The target is an iclR-type helix-turn-helix (HTH) domain from Bacillaceae, a small helical fold of a kind that commonly binds DNA.

Target sequence: MDAYYTTSSYQSVFFLVIEVLNDYARHERPSPTIQQLAARTGHSEEKILESLEFGSISPKSLLH

The starting design is an 88-residue minibinder with three helices.

Starting design: NIIVAIIALYLNIFKFLANDKKMKKRAKRLAPIALDLIDEIIDAIDEEEEEEEDDEEEEEKLKRMKKALKAAKKKFKKIKKKIDKDED

Modelled complex:
């Protein structure tokens, strides 16, 4: 697991959201709602929103 | 494609926030963050295209992804512009 240089829980929550998105796509489900993301990640809707606003993720890792 | 899914999520959340009067300020803050992320991904795609030596199929995939990102960026800008007008 790589060290996080700019984030704390925000980046971790962002990665969990990505995992949920992958899971939904694999099961051919429509894009999750904020409520579904909160339920699946175990984080509040506010935390999910904060992760989208303040999460910093390398775009190159998304390509690979 | 996870990148398309992430951008679609940002767009859906932005629309959700924009339709709630109490959340419009947050929507205005989210839009530039999403636009910056899109630009960063496009830059990363340009770097990836330089590193792809000869794979026409991979380069074509990157081109299609870049087009989708630019289209998504236009959608974000349109909605943000509408929010800015409604705020006034």

The loop at its start and its first two helices make the interface. On helix 1, the binder's Ile6, Leu9, Tyr10 and Ile13 lie against a greasy strip of the target that includes Phe14, Leu21 and Leu52. On helix 2, the binder's Arg26 and Arg29 pair with the target's acidic Glu46 and Glu53, while Ile41 and Ala44 meet Pro59. Helix 3 sits behind.

Every structure and every change in binding described here is computed by a model, not measured at the bench. Each variant is compared with the template, the best design so far.

## p.Ile2Met

Problem: Ile2 sits in the loop before helix 1 and packs against the target's Ile18, Leu21 and Asn22. What does p.Ile2Met do to that greasy contact?

Solution: The variant is predicted to bind better, and it becomes the template. Met2 keeps Leu21 and Asn22 but gives up Ile18, while the binder's Asn12 gains a hydrogen bond to Ser31. A longer, more flexible side chain may settle more easily here, though the contacts alone don't settle the matter.

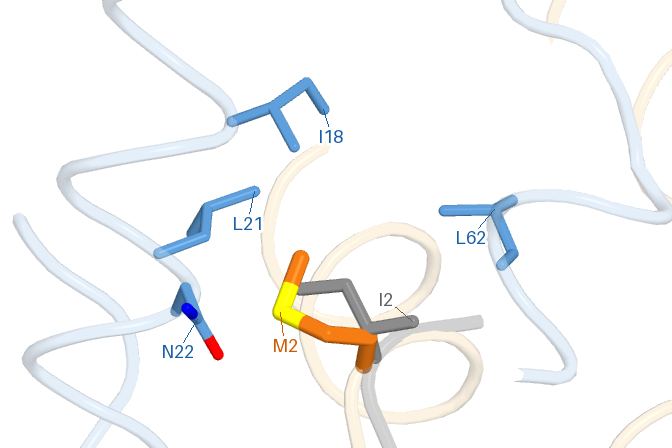
Close-up of p.Ile2Met, with the old side chain in gray, the new one in orange, and the target's Ile18, Leu21, Asn22 and Leu62 in blue. Dashes in these pictures mark polar contacts in a single prediction; the text counts only contacts that most of the models share.

## p.Ala5Glu with p.Asn12Asp

Problem: Both edits are on helix 1. Ala5 lightly touches the target's Leu21 and Ala25, and Asn12 hydrogen-bonds to Ser31. Can this face take two negative charges at once?

Solution: The model expects this variant to bind far more weakly, so the template stays. Glu5 touches the same two residues as lightly as before, but Asp12 loses the hydrogen bond and only grazes Ser31. That lost bond may contribute; the pair can't be separated here.

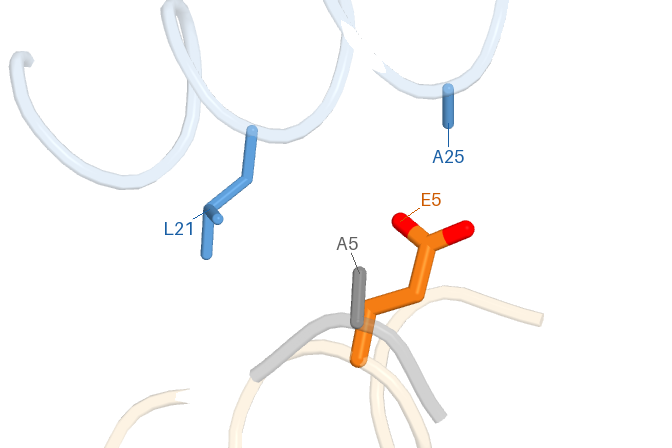
Close-up of p.Ala5Glu, with the target's Leu21 and Ala25.

## p.Ala44Ser

Problem: Ala44, on helix 2, lies at the edge of the target's Pro59, Lys60 and Leu63. Does one added hydroxyl, p.Ala44Ser, matter?

Solution: By the model, yes: a large predicted loss, and the template is unchanged. Ser44 still skims Pro59 and Leu63 but no longer reaches Lys60. A polar group beside Pro59 and Leu63 is a plausible cost, yet such small contact changes hardly account for so big a drop.

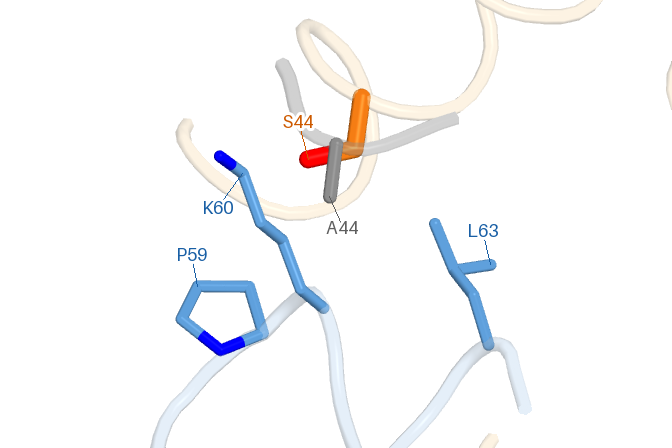
Close-up of p.Ala44Ser, with the target's Pro59, Lys60 and Leu63.

## p.Ile3Leu, p.Ala5Pro and p.Leu30Glu

Problem: On helix 1, Ile3 packs on the target's Leu62 and Leu63, and Ala5 sits lightly by Leu21 and Ala25. On helix 2, Leu30 packs on Leu52 and Glu53. How does the interface take all three edits?

Solution: The variant is predicted to be strongly deleterious, and the template holds. The model can't place it reliably on the target, so there are no new contacts to read. Proline tends to disrupt helices, and Glu30 would bring negative charge near Glu53; either could hurt, but the trial doesn't say which edit does.

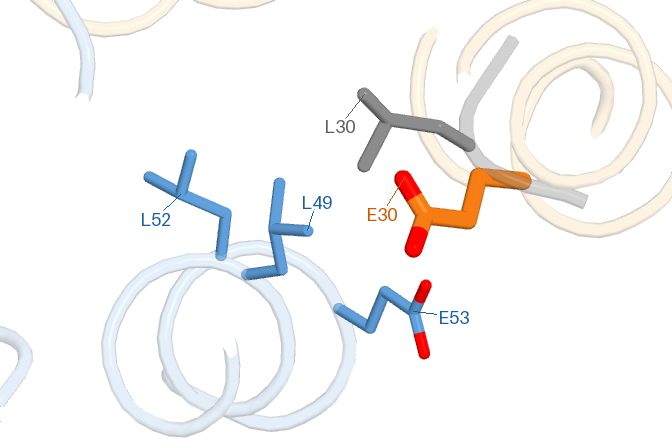
Close-up of p.Leu30Glu, with the variant laid onto the earlier design's pose and the target's Leu49, Leu52 and Glu53.

## p.Met2Phe with p.Leu17Tyr

Problem: Met2 packs on the target's Leu21 and Asn22, and Leu17, near the end of helix 1, packs on Leu49. Is there room for an aromatic ring at both places?

Solution: The variant is much less likely to bind, by the model, and the template remains. Its position on the target is too uncertain to compare contacts. Two bulkier, stiffer side chains may simply not fit, but their effects can't be told apart.

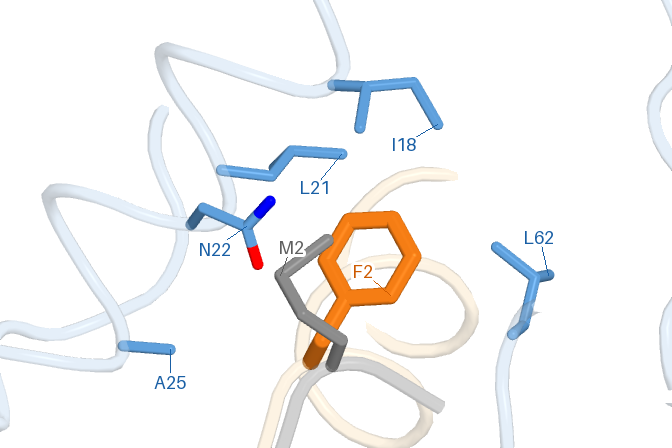
Close-up of p.Met2Phe, with the target's Ile18, Leu21, Asn22, Ala25 and Leu62.

## p.Ile3Ala, p.Ala8Gln and p.Phe16Glu

Problem: All three edits are on helix 1. Ile3 packs on the target's Leu62 and Leu63, Ala8 lightly touches Ser31, and Phe16 packs on Ile34. What follows when two greasy side chains are cut back or made polar?

Solution: A predicted gain, and all three edits enter the template. Ala3 keeps Leu62 and forms a backbone-to-backbone hydrogen bond with it; Gln8 stays light on Ser31; Glu16 lies loosely by Ile34 and Gln35. Nearby, Ile6 picks up Phe14 and Leu9 picks up Pro32. A smaller residue 3 may allow a closer approach, but the credit belongs to the trio.

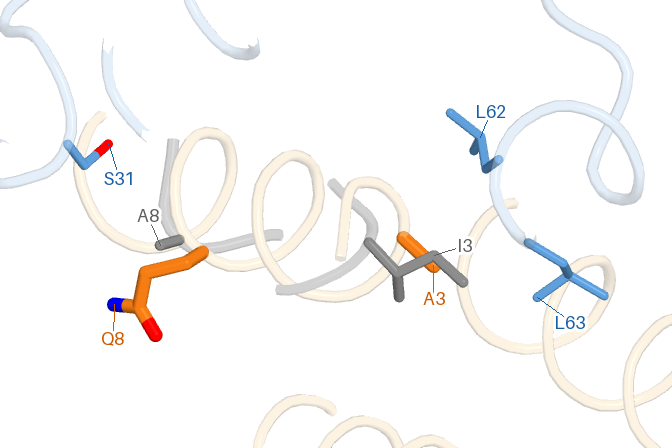
Close-up of p.Ile3Ala and p.Ala8Gln, with the target's Ser31, Leu62 and Leu63.

## p.Ile41Ser

Problem: Ile41, in the middle of helix 2, packs on the target's Pro59 and Leu62. Can a small polar residue, p.Ile41Ser, do its job?

Solution: The variant is predicted to bind worse, so the template is kept. Ser41 just grazes Pro59 and loses Leu62. The likely reason is plain: serine is too short and too polar to replace the greasy surface that isoleucine offers.

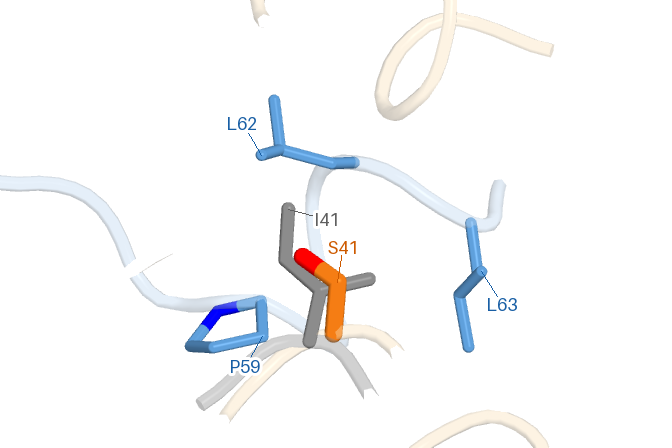
Close-up of p.Ile41Ser, with the target's Pro59, Leu62 and Leu63.

## p.Glu16Lys

Problem: Glu16, on helix 1, rests lightly near the target's Ile34 and Gln35. Does it matter if its charge is reversed by p.Glu16Lys?

Solution: The edit is predicted to be neutral, and the template stays as it is. Lys16 still brushes Ile34 but leaves Gln35, and the binder's Asn12 loses its hydrogen bond to Ser31. With no charged partner in contact with residue 16, the sign of its charge may count for little.

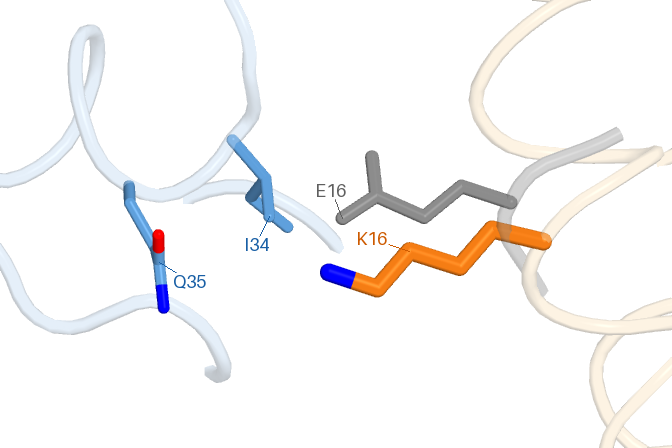
Close-up of p.Glu16Lys, with the target's Ile34 and Gln35.

## p.Ala3Val

Problem: Ala3, at the start of helix 1, packs on the target's Leu62 and shares a backbone-to-backbone hydrogen bond with it. Does p.Ala3Val, with its extra greasy bulk, improve on that?

Solution: The model sees essentially no change, and Ala3 stays in the template. Val3 packs on both Leu62 and Leu63, but the hydrogen bond goes. The added greasy contact and the lost bond may roughly cancel.

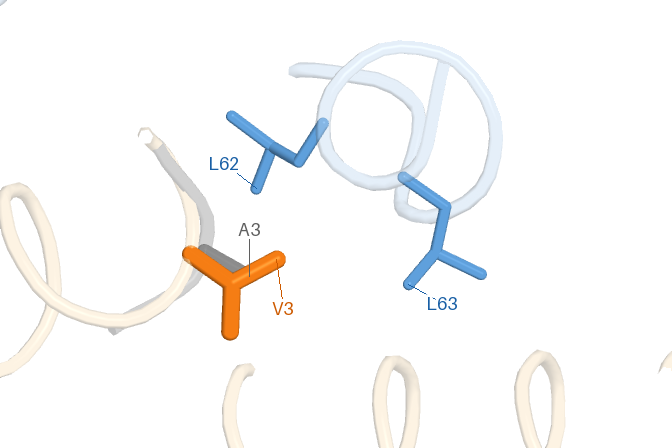
Close-up of p.Ala3Val, with the target's Leu62 and Leu63.

## p.Ala5Glu

Problem: Ala5, on helix 1, now packs on the target's Leu21. Glutamate was tried here before, together with p.Asn12Asp and on an earlier template. What does p.Ala5Glu do alone?

Solution: This time it is predicted to be beneficial, and Glu5 joins the template. It packs on Leu21 and Ala25, and Met2 gains a backbone-to-backbone hydrogen bond with Leu62. Glutamate's longer chain offers more carbon surface than alanine's methyl, which may help. The earlier loss therefore can't be pinned on Glu5 in itself.

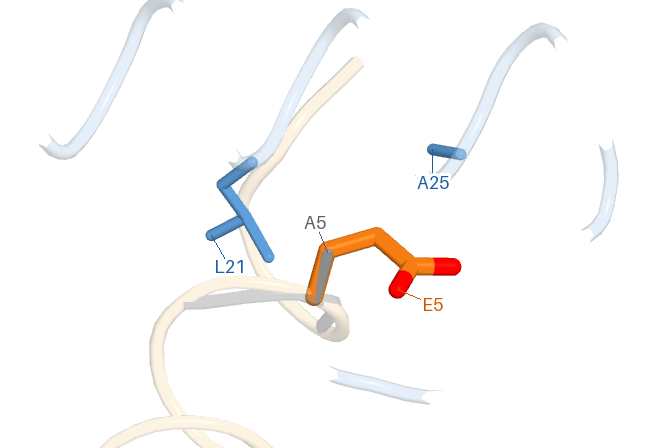
Close-up of p.Ala5Glu, with the target's Leu21 and Ala25.

## p.Asn12Asp

Problem: Asn12, on helix 1, lies loosely against the target's Ser31. This is the other half of that earlier pair. How does p.Asn12Asp fare by itself?

Solution: It is predicted to bind about as well as the template, which keeps Asn12. Asp12 does form a hydrogen bond to Ser31. Asparagine and aspartate are close in size and both polar, so a small difference is reasonable.

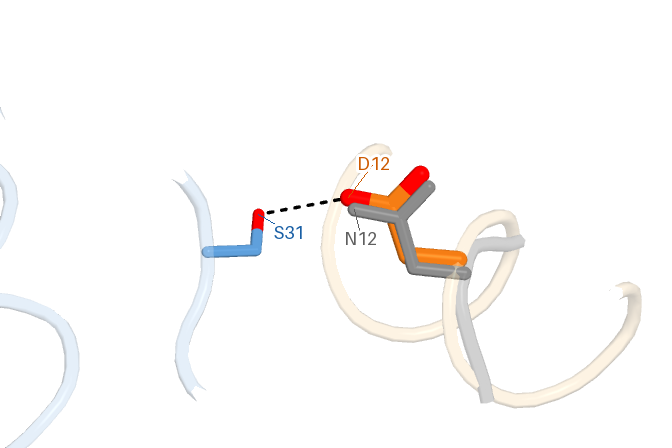
Close-up of p.Asn12Asp, with the target's Ser31.

## p.Arg26Met, p.Leu30Thr and p.Ile45His

Problem: These edits run along helix 2. Arg26 forms salt bridges with the target's Glu46 and Glu53 and packs on Leu49; Leu30 packs on Leu52 and Glu53; Ile45 packs on Leu63. What is left when all three change?

Solution: Very little, by the model: the variant is predicted to bind far worse, and the template stands. No dependable placement comes out, so new contacts can't be described. Methionine has no charge to offer the two glutamates, a likely cost, but the share of each edit is unknown.

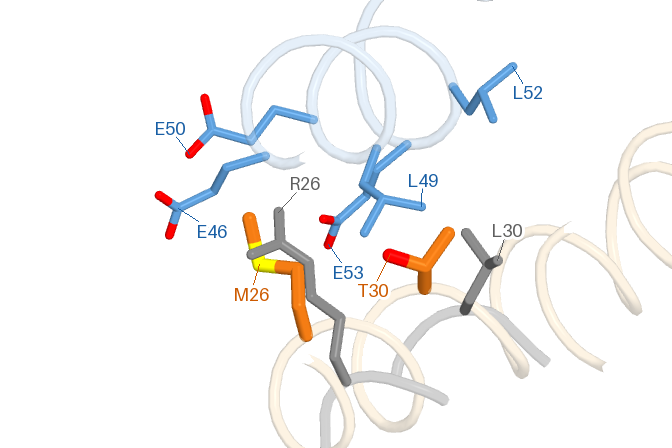
Close-up of p.Arg26Met and p.Leu30Thr, with the target's Glu46, Leu49, Glu50, Leu52 and Glu53.

## p.Glu59Val, p.Lys75Glu and p.Phe76Leu

Problem: All three residues are on helix 3, and none has a steady contact with the target. Can edits this far from the interface change binding?

Solution: The variant is more likely to bind, by the model, and the three edits are carried forward. None of the new residues makes a steady target contact either. Any benefit may come through the binder's own fold, but the contacts don't explain it or single out one edit.

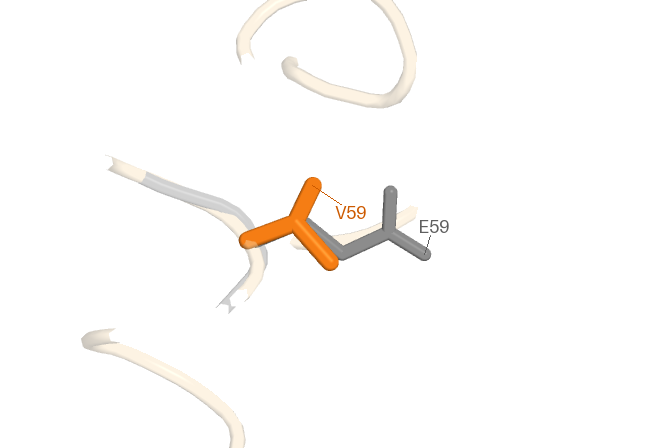
Close-up of p.Glu59Val, with no target residue close enough to be drawn.

## p.Asn1Ser with p.Asn12Asp

Problem: Asn1, in the opening loop, packs on the target's Leu63, and Asn12 loosely touches Ser31. Aspartate at 12 was neutral alone. What happens when p.Asn1Ser comes with it?

Solution: The pair is predicted to bind more tightly and becomes the template. Ser1 keeps Leu63 and adds a backbone-to-backbone hydrogen bond with His64; Asp12 packs on Ser31 and hydrogen-bonds to it. On helix 2, Glu48 and Glu51 now form salt bridges with Lys60. These added polar contacts may explain the gain, though it belongs to the pair.

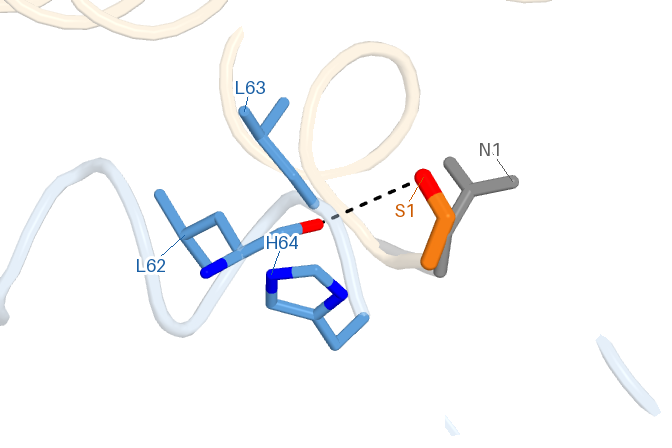
Close-up of p.Asn1Ser, with the target's Leu62, Leu63 and His64.

## p.Ile6Leu, p.Arg26Met and p.Ile41Ser

Problem: On helix 1, Ile6 packs on the target's Phe14, Ile18, Leu21 and Leu62. On helix 2, Arg26 bridges to Glu46 and Glu53 and packs on Leu49, while Ile41 packs on Pro59 and Leu62. Does the interface survive these edits together?

Solution: Only in weakened form: a predicted loss, and the template doesn't change. Leu6 keeps all four partners, Met26 keeps Leu49 but not the salt bridges, and Ser41 keeps Pro59 but not Leu62. The lost charge pairing and greasy contact are likely contributors, in unknown proportion.

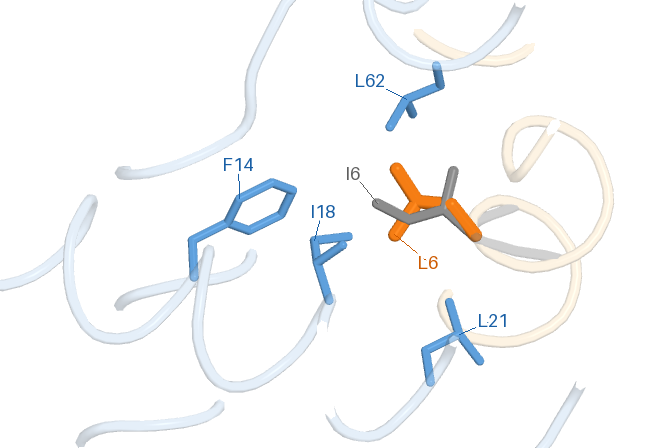
Close-up of p.Ile6Leu, with the target's Phe14, Ile18, Leu21 and Leu62.

## p.Met2Ala, p.Tyr10Phe and p.Glu47Asp

Problem: Met2 packs on the target's Leu21 and Asn22 and shares a backbone-to-backbone hydrogen bond with Leu62. Tyr10, on helix 1, packs on Phe14 and Leu52, and its side chain hydrogen-bonds to Leu52's backbone. Glu47, on helix 2, lightly touches Lys60. How much do these trims cost?

Solution: A great deal, by the model: a large predicted loss, with the template retained. Ala2 keeps only the backbone bond, Phe10 keeps only Leu52 packing, and Asp47 still just touches Lys60. Phenylalanine lacks tyrosine's hydroxyl, so losing that hydrogen bond is expected; which edit costs most isn't known.

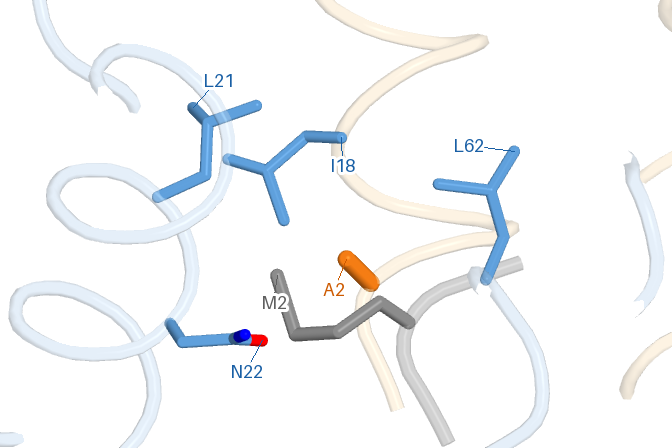
Close-up of p.Met2Ala, with the target's Ile18, Leu21, Asn22 and Leu62.

## p.Ile83Val

Problem: Ile83 is on helix 3, with no steady contact with the target. Does p.Ile83Val, a slightly smaller greasy residue, register at all?

Solution: Hardly: it is predicted to be neutral, and the template keeps Ile83. Val83 makes no steady target contact either, although Glu48's salt bridge with Lys60 drops out. The two side chains are much alike, which fits the result.

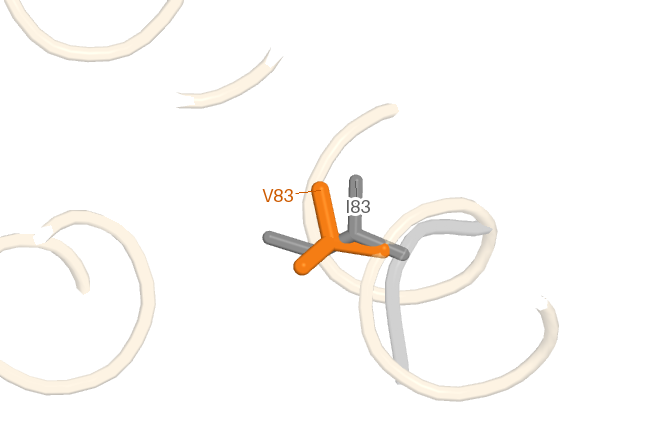
Close-up of p.Ile83Val, with no target residue close enough to be drawn.

## The best design and what this target wants

The best design is the template that gained p.Asn1Ser with p.Asn12Asp, and it is predicted to bind far better than the start.

Final design: SMAVEIIQLYLDIFKELANDKKMKKRAKRLAPIALDLIDEIIDAIDEEEEEEEDDEEEVEKLKRMKKALKAAKKELKKIKKKIDKDED

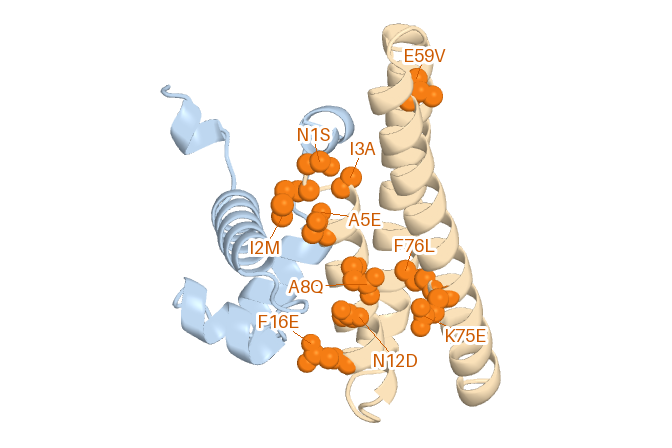
The whole final complex, with the target in pale blue, the binder in pale orange, and the side chains that differ from the start as orange spheres.

The predictions favor a greasy core on helix 1: Ile6, Leu9, Tyr10 and Ile13 against the target's Phe14, Leu21, Ile34 and Leu52. Tyrosine at 10 adds a hydrogen bond, though its loss was tested only alongside other edits. Position 2 favors methionine over isoleucine; alanine and phenylalanine did badly there, but in company. Position 3 accepts alanine or valine.

On helix 2, Ile41 should stay greasy to meet Pro59 and Leu62, and Ala44 is best left small and nonpolar. Arg26 suits the acidic Glu46 and Glu53; methionine there appeared only in losing combinations. Negative residues at 48 and 51 can pair with Lys60.

At the polar edge, glutamate at 5 is favored in the later template, 16 tolerates either charge, and aspartate at 12 depends on its company. The things to avoid are serine at 41 or 44 and, more tentatively, proline at 5 or glutamate at 30. Helix 3 can matter without touching the target, for reasons the contacts don't show.